The target, a TssQ family T6SS-associated lipoprotein from Pseudomonas (possibly one domain of it): MKTLHFLSTSLLIGLVALASGCGSHPDAPPAPPANDTQAHAESTFGEGLRLYEAGHYYLAEEQFLSPSLWAGDTQVQLKALKYLAFSYCVTERPIQCRFSFDRALQIDPTFHLGTAEASHPLWGPVFVSAARR

The starting binder, a nanobody of 119 residues: QVQLVESGGGLVQAGGSLRLSCAASGITSGIVNMGWYRQAPGKERELVAGITISDGSTYYADSVKGRFTISRDNAKNTVYLQMNSLKPEDTAVYYCAALSWGRGLQMYWGQGTQVTVSS

Predicted complex (target, then binder):
Amino acid sequence: MKTLHFLSTSLLIGLVALASGCGSHPDAPPAPPANDTQAHAESTFGEGLRLYEAGHYYLAEEQFLSPSLWAGDTQVQLKALKYLAFSYCVTERPIQCRFSFDRALQIDPTFHLGTAEASHPLWGPVFVSAARR
Amino acid sequence: QVQLVESGGGLVQAGGSLRLSCAASGITSGIVNMGWYRQAPGKERELVAGITISDGSTYYADSVKGRFTISRDNAKNTVYLQMNSLKPEDTAVYYCAALSWGRGLQMYWGQGTQVTVSS
């Protein structure tokens, strides 16, 4: 499983920006790593979460289903599955809501919702049903 | 159940081109995205290119942008990877993958096809 090492690489990209000006410089900054898969997965998740929190559930769904997110590690996939379930349940798609929780529990049987999340009237009961086995 | 069959791999000289194909069969109506991954010996598998089925939007790894193009034939449930300006660093086993609804979202993988770029 890939670790958060790619997230550290993303932070180094920020440090490179401090070293040079626009398009021309005395030392060229190092090229970005050839494989930024985890950083792109986290960026895709961040955009999906922003859309979800703005109430744009169908747009958030597109981010959470994207190839770049699903190339990421287990943790970003679990976060996406949680917000997919939330998005499906609040847009009258309870079967996809349930299946999203089912997949999260298949990946990690200890997956759980936070206390405030678990009390939600639409997805709380669906999660309880999925977790019952 | 989705089955993925890749074709089009082989040996090519640096600077050359190859076109990979991936045909999806079985219960394909649940497929939400498809993509190409690669894995070189001793390296982690990485996403090279991907396409979202609903709107056709594409993703490319930075190392292949401008050289590789993913496309889809909607009538045949087939995705293609056109690989131009190949470099020895592109040598890897290339895997087709699909994310699809069944019971839960599931990743399906092809068997892989070898691409070898000689210098």
């Amino acid at each position: 499983m890939k670790t958060l090492h790619f997230l550290s690489t993303s932070l180094l990209i920020g440090l490179v920006a401090l070293a040079s000006g626009c398009g021309s410089h005395p030392d060229a900054p190092p090229a970005p790593p050839a494989n930024d898969t985890q950083a792109h997965a986290e960026s895709t998740f961040g955009e999906g979460l922003r859309l979800y929190e703005a109430g744009h559930y169908y747009l958030a769904e597109e981010q959470f289903l994207s190839p770049s997110l699903w190339a990421g590690d287990t943790q970003v996939q679990l976060k996406a599955l949680k917000y997919l379930a939330f998005s499906y349940c609040v847009t009258e798609r309870p079967i996809q809501c349930r299946f999203s929780f089912d997949r999260a529990l298949q990946i990690d049987p200890t997956f759980h919702l936070g206390t405030a999340e678990a009390s939600h009237p639409l997805w709380g009961p669906v999660f309880v049903s999925a977790a019952r086995r | 159940q989705v089955q993925l069959v890749e074709s089009g791999g082989g040996l090519v000289q640096a600077g050359g081109s190859l076109r990979l194909s991936c045909a999806a069969s079985g219960i394909t109506s649940g497929i939400v995205n498809m993509g190409w991954y690669r894995q070189a010996p001793g390296k982690e598998r990485e996403l090279v290119a991907g396409i979202t089925i609903s709107d056709g939007s594409t993703y490319y790894a930075d190392s292949v942008k401008g050289r590789f193009t993913i496309s889809r034939d909607n009538a045949k449930n087939t995705v293609y990877l056109q690989m131009n300006s190949l470099k020895p660093e592109d040598t890897a086993v290339y895997y087709c993958a699909a994310l699809s609804w069944g019971r839960g979202l599931q990743m399906y993988w092809g068997q892989g096809t070898q691409v070898t770029v000689s210098s």

The site is mostly helical. On the target, a stretch from Glu62 to Ala71 presents Leu65, Pro67 and Trp70, with His40 nearby. Other helices contribute Tyr88, Phe99, Asp102 and Arg103. Numbering runs sequentially along each chain, rather than by an antibody scheme.

The nanobody meets the first stretch with Asn33 in CDR1, Tyr59 in CDR2, and Tyr37 and Leu47 in the framework. Its CDR3 runs across the target from Trp70 to Phe99. Each candidate is compared with the baseline, the best design up to that point. Every structure and binding outcome here is computed, and none comes from measurement.

The first candidate combines I51M and L105W, and its predicted affinity is far lower. In the baseline, the binder's Leu105 rests against the target's Leu65 and Trp70, and its backbone hydrogen-bonds to the target's Arg103. Ile51 only grazes the target's Pro67. The candidate has no reliable pose. Tryptophan may be too bulky for the leucine's place, though the two changes cannot be separated.

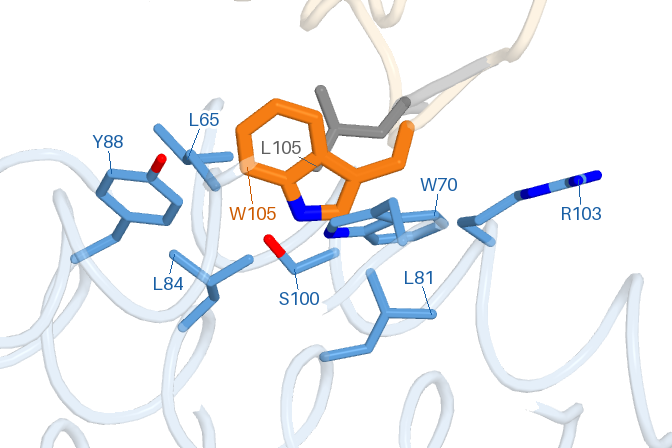
L105W is overlaid on the baseline pose near the target's Leu65, Trp70 and Arg103, with the old side chain gray, the new one orange and target residues blue. Dashes in these pictures mark polar contacts in a single prediction; the text follows the consensus of the predictions, so the two can differ.

Y59E with L105G is strongly disfavored by the calculation. The binder's Tyr59 hydrogen-bonds to the target's His40 and lies against both His40 and Ser68. Glutamate lacks that flat ring, while glycine removes the side chain at 105 altogether. No dependable pose emerges, and either loss could be responsible.

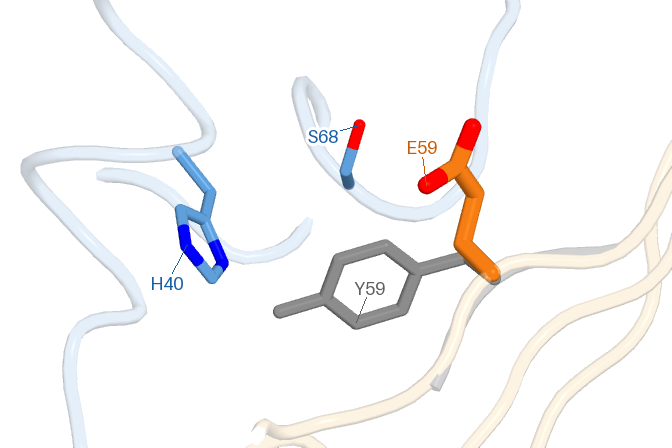
Y59E is overlaid on the baseline pose beside the target's His40 and Ser68.

N33D, in CDR1, is predicted to diminish binding sharply. The binder's Asn33 hydrogen-bonds to the backbone of the target's Leu65 and leans on Pro67. Aspartate has almost the same shape, yet the complex can no longer be placed with confidence. An asparagine amide can donate a hydrogen bond, which a charged carboxylate cannot, so a donor may be what this spot needs.

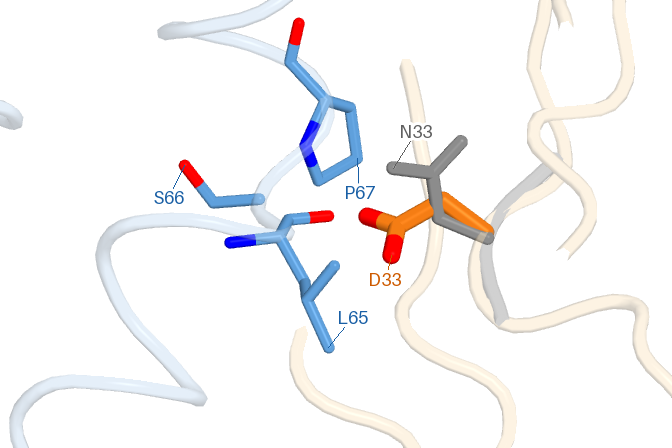
N33D is overlaid on the baseline pose next to the target's Leu65, Ser66 and Pro67.

A candidate carrying L99I and R103T ranks far worse. The binder's Leu99 sits on the target's Trp70. The binder's Arg103 lies on the target's Phe99 and forms a salt bridge with Asp102, although it is also near the like charge of Arg98. Threonine offers neither arginine's reach nor its charge, and isoleucine branches closer to the backbone than leucine. With the pose uncertain, the blame cannot be assigned.

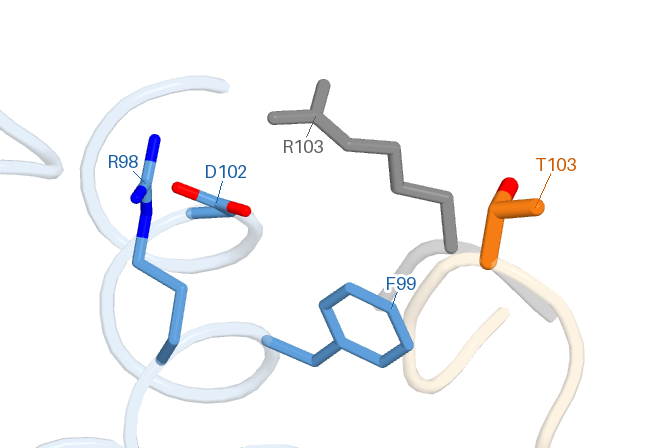
R103T is overlaid on the baseline pose by the target's Arg98, Phe99 and Asp102.

With N33L, predicted affinity is much lower. Leucine is about the size of asparagine and could in principle cover the target's Pro67, but its side chain cannot hydrogen-bond to the Leu65 backbone. The prediction settles on no clear pose. Together with N33D, this suggests that shape alone is not enough here.

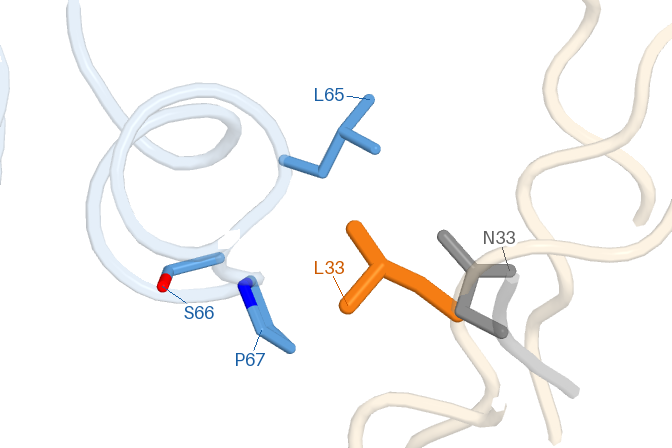
N33L is shown with the target's Leu65, Ser66 and Pro67.

The pair T52M and M107K is predicted to boost binding. In CDR2, Thr52 only brushed the target's Pro67, whereas the longer, flexible Met52 spreads over Glu62, Leu65, Ser66 and Pro67. In CDR3, Met107 hardly reached the target's Trp70, but Lys107 lies against it and hydrogen-bonds to its backbone. Elsewhere, the binder's Ser54 gains a hydrogen bond to the target's Glu62, and its Trp101 loses contact with Gln96. Both changes turn marginal positions into real contacts, so either may contribute. Both enter the baseline.

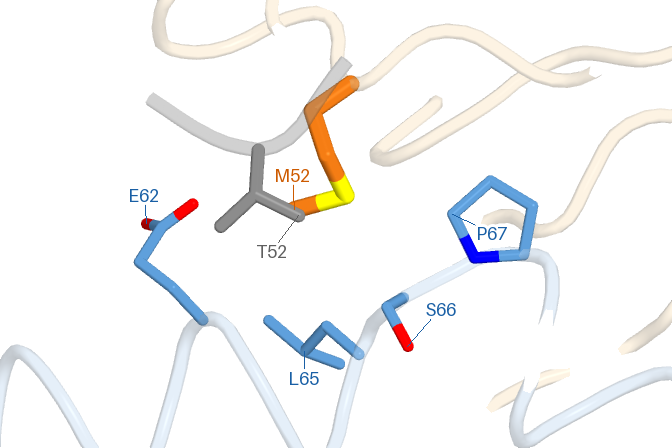
T52M is shown with the target's Glu62, Leu65, Ser66 and Pro67.

L99F together with L105K ranks far worse than this baseline. Both binder leucines lie against the target's Trp70, and Leu105 also covers Leu65. Phenylalanine adds a rigid ring and lysine brings a charge to this nonpolar patch. Either could disrupt it, but there is no trustworthy pose to show how.

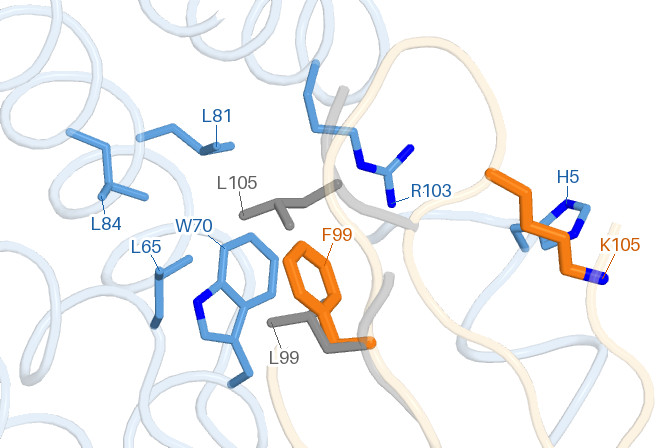
L105K and L99F are overlaid on the baseline pose near the target's Leu65, Trp70, Leu81 and Leu84.

The calculation disfavors I51T with L99M. The binder's Thr51 skims the target's Pro67 just as isoleucine did, and Met99 keeps the contact with Trp70. The pose shifts, and the binder's Val32 comes to rest on the target's Leu65. These contacts do not explain the decline.

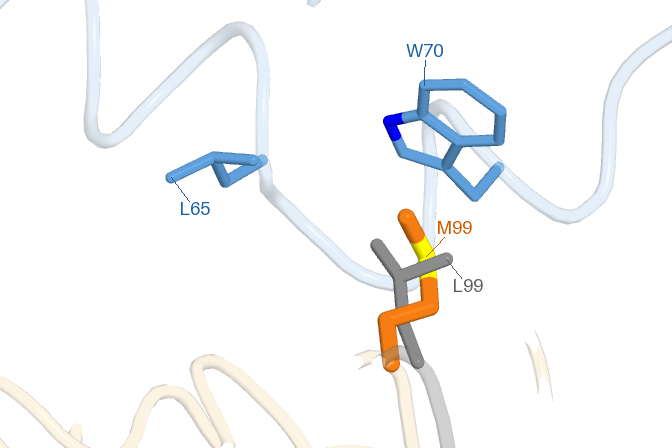
L99M is shown beside the target's Leu65 and Trp70.

N33F is predicted to diminish binding greatly. A large ring replaces the amide that hydrogen-bonded to the backbone of the target's Leu65, and no convincing pose is found. Like aspartate and leucine, phenylalanine has no side-chain donor, and it may also crowd the target's Pro67.

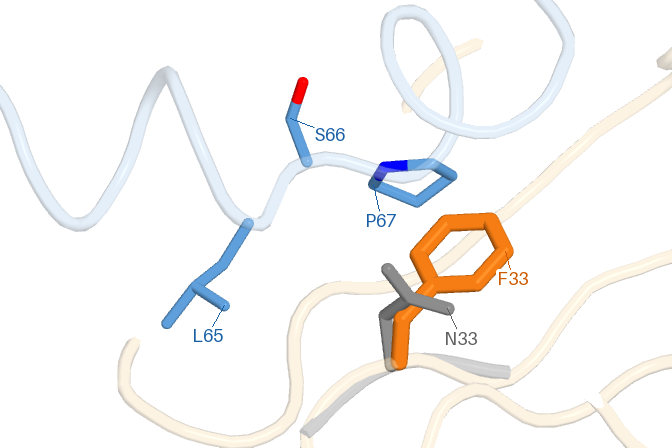
N33F is overlaid on the baseline pose next to the target's Leu65, Ser66 and Pro67.

Combining N33A with Q106K gives a far lower predicted affinity. The nanobody adopts a different pose, in which Ala33 has left the target's Leu65 and Pro67 and only grazes Ile95. The binder's Gln106 had hydrogen-bonded to the target's Arg103 and Gln106, but Lys106 makes no lasting contact. Losing the amide at 33 fits the earlier results, although repulsion between lysine and the target's Arg103 could also matter.

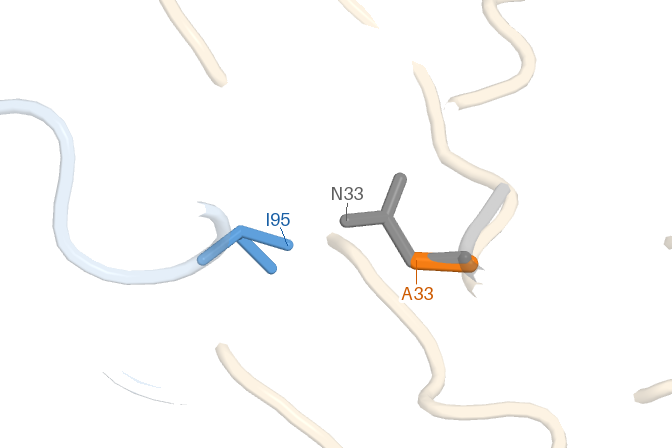
N33A is shown with the target's Ile95, with the old binder overlaid on the new pose.

D55S, in CDR2, is favored by the calculation. The binder's Asp55 held a negative charge close to the target's Glu62. Ser55 is neutral, and its hydroxyl hydrogen-bonds to that glutamate. The binder's Ser57 also bonds to Glu62 while Ser54 lets go, and Tyr59 trades its packing against the target's His40 for Ser66 and Pro67. This single change probably works by replacing a repulsion with an attraction, and it joins the baseline.

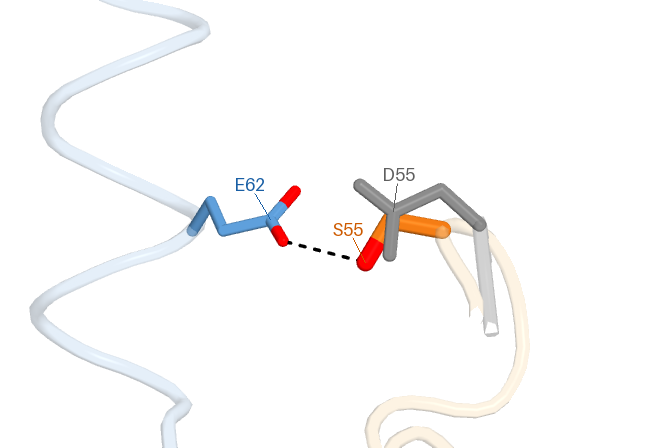
D55S is shown with the target's Glu62.

Predicted affinity is higher with M34F and G104V. The binder's Gly104 scarcely met the target's Phe99 and Arg103, while Val104 supplies a side chain that nestles against Asp102 and Arg103. Even charged residues have hydrocarbon stems on which a valine can rest. Phe34, like the methionine before it, only skims the target's Pro67.

The pose shifts, returning the binder's Tyr59 from the target's Ser66 and Pro67 to His40, with its hydrogen bond. The binder's Asp62 also moves away from the like charge of the target's Asp36. Valine makes the visible new contacts, but an indirect effect of Phe34 is possible. The baseline takes both changes.

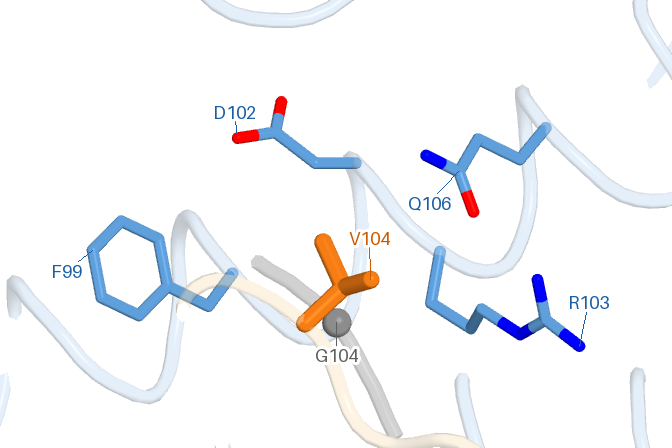
G104V is shown among the target's Phe99, Asp102, Arg103 and Gln106, with the old binder overlaid on the new pose.

The candidate with W101I and R103W ranks worse. The binder's Trp101 covered the target's Tyr88 and Phe99, which the smaller Ile101 hardly reaches. At binder position 103, tryptophan makes only slight contact with Phe99, where arginine had lain against it. As the pose moves, the binder's Val32 and Leu99 pick up the target's Leu65, but Leu105 loses it and Val104 loses its packing. Moving the large ring along CDR3 apparently does not preserve its fit.

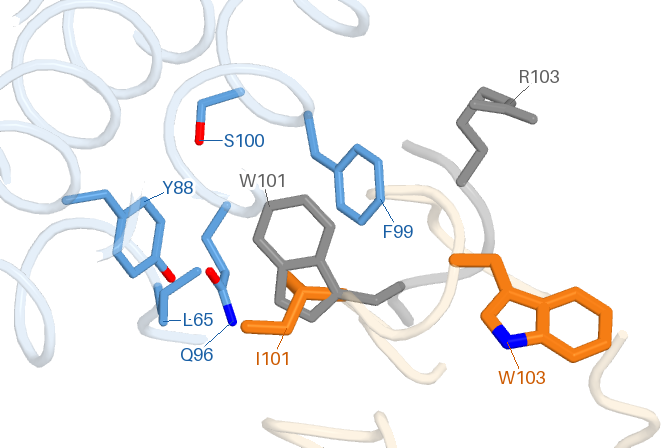
W101I and R103W are shown near the target's Tyr88, Gln96 and Phe99.

V104L leaves predicted affinity about the same. Leucine rests on the target's Asp102 and Arg103, as valine does. The pose shifts, and the binder's Asp62 again approaches the target's Asp36. The position seems to accept either aliphatic side chain, and the baseline keeps valine.

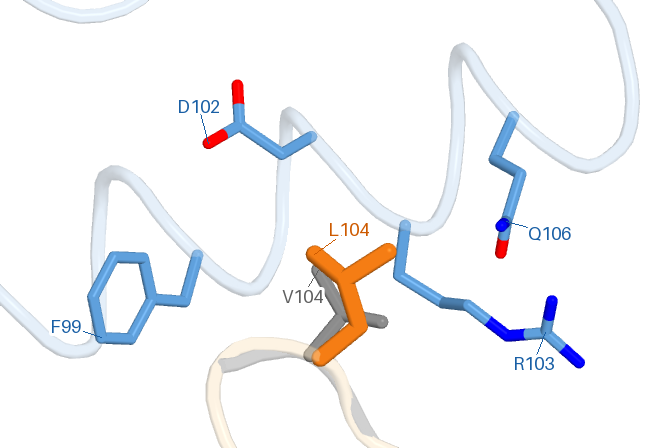
V104L is shown among the target's Phe99, Asp102, Arg103 and Gln106.

The calculation strongly disfavors M52F with K107D. In a shifted pose, the binder's Phe52 retains the target's Glu62 and Leu65 but gives up Ser66 and Pro67, perhaps because a ring cannot follow the surface as methionine does. Asp107 loses the hydrogen bond that lysine donated to the backbone of the target's Trp70, and only brushes Trp70 and Arg103. Both positions lose contacts, so neither can be singled out.

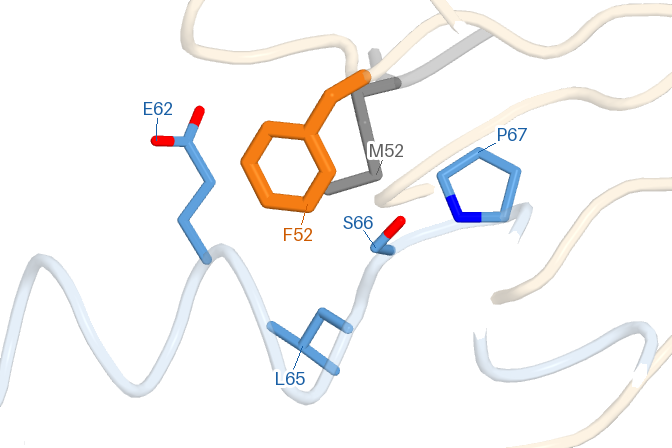
M52F is shown with the target's Glu62, Leu65, Ser66 and Pro67.

On its own, L99K is predicted to diminish binding severely. Lysine still lies against the target's Trp70, but the pose moves and more distant contacts suffer. The binder's Tyr37 leaves the target's Ala71, and its Tyr59 loses the hydrogen bond to His40. The bond to the target's Glu62 passes from Ser57 to Ser54. A charge probably suits this nonpolar spot poorly. Since candidates with isoleucine, phenylalanine or methionine here also fell behind, though each had another change, leucine's shape may matter too.

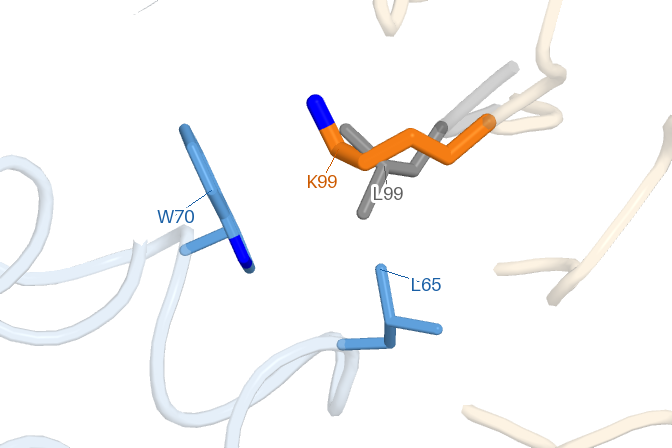
L99K is shown beside the target's Leu65 and Trp70.

Q106Y ranks about level with the baseline. By this stage the binder's Gln106 makes only glancing contact with the target's Arg103. Tyrosine lies against that arginine, a common pairing for an aromatic ring, and the pose shifts. The added contact brings no clear predicted gain, so glutamine stays.

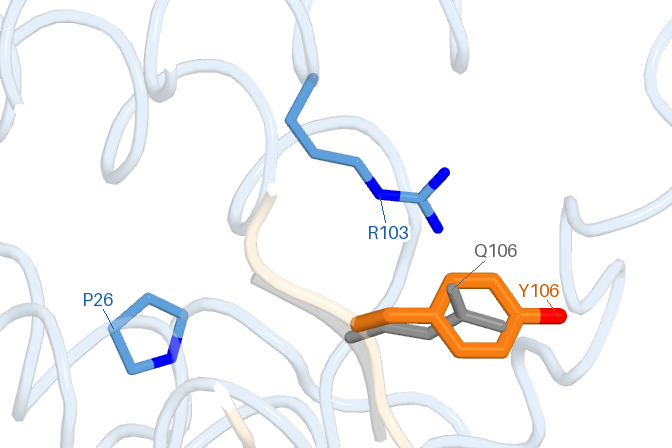
Q106Y is shown with the target's Pro26 and Arg103.

The best design overall carries M34F, T52M, D55S, G104V and M107K. It ranks far better than the starting nanobody, and its interface is predicted with confidence.

Its sequence is: QVQLVESGGGLVQAGGSLRLSCAASGITSGIVNFGWYRQAPGKERELVAGIMISSGSTYYADSVKGRFTISRDNAKNTVYLQMNSLKPEDTAVYYCAALSWGRVLQKYWGQGTQVTVSS

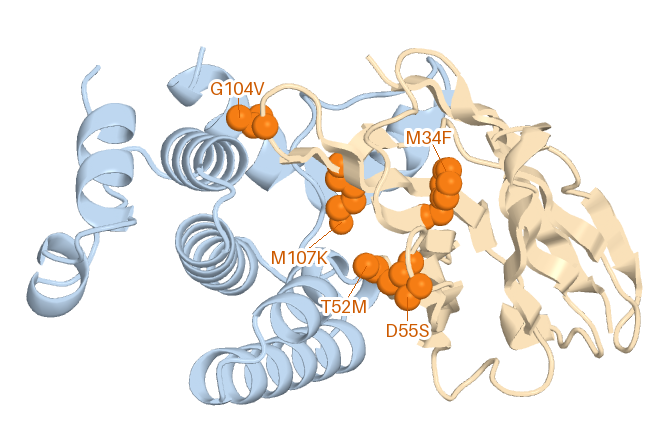
The whole final complex is shown with the target pale blue, the binder pale orange and the side chains that differ from the start as orange spheres.

The predictions favor a binder that covers the target's Leu65, Pro67 and Trp70 with well-fitted nonpolar side chains and hydrogen-bonds to the neighboring backbone. On this nanobody, that means leucines at 99 and 105, methionine at 52, asparagine at 33 for the Leu65 backbone, and lysine at 107 for the Trp70 backbone. Asn33 has the firmest support, while Met52 and Lys107 were only tested together. The framework adds Tyr37 and Leu47 around the target's Ala71, and Glu44 and Arg45 at its Ala34.

Around this center, the calculation favors neutral hydroxyls at binder positions 55 and 57, facing the target's Glu62, and retains Tyr59 against His40. In CDR3 it keeps Trp101 over the target's Tyr88 and Phe99, with the binder's Arg103 also on Phe99. Valine or leucine at 104 suits the target's Asp102 and Arg103, and position 106 accepts glutamine or tyrosine.

The predictions argue against an acid beside the target's Glu62, a side chain without a donor at binder position 33, and a positive charge at binder position 99. Replacing Leu105 or Trp101 also looks risky, though that evidence comes only from paired changes.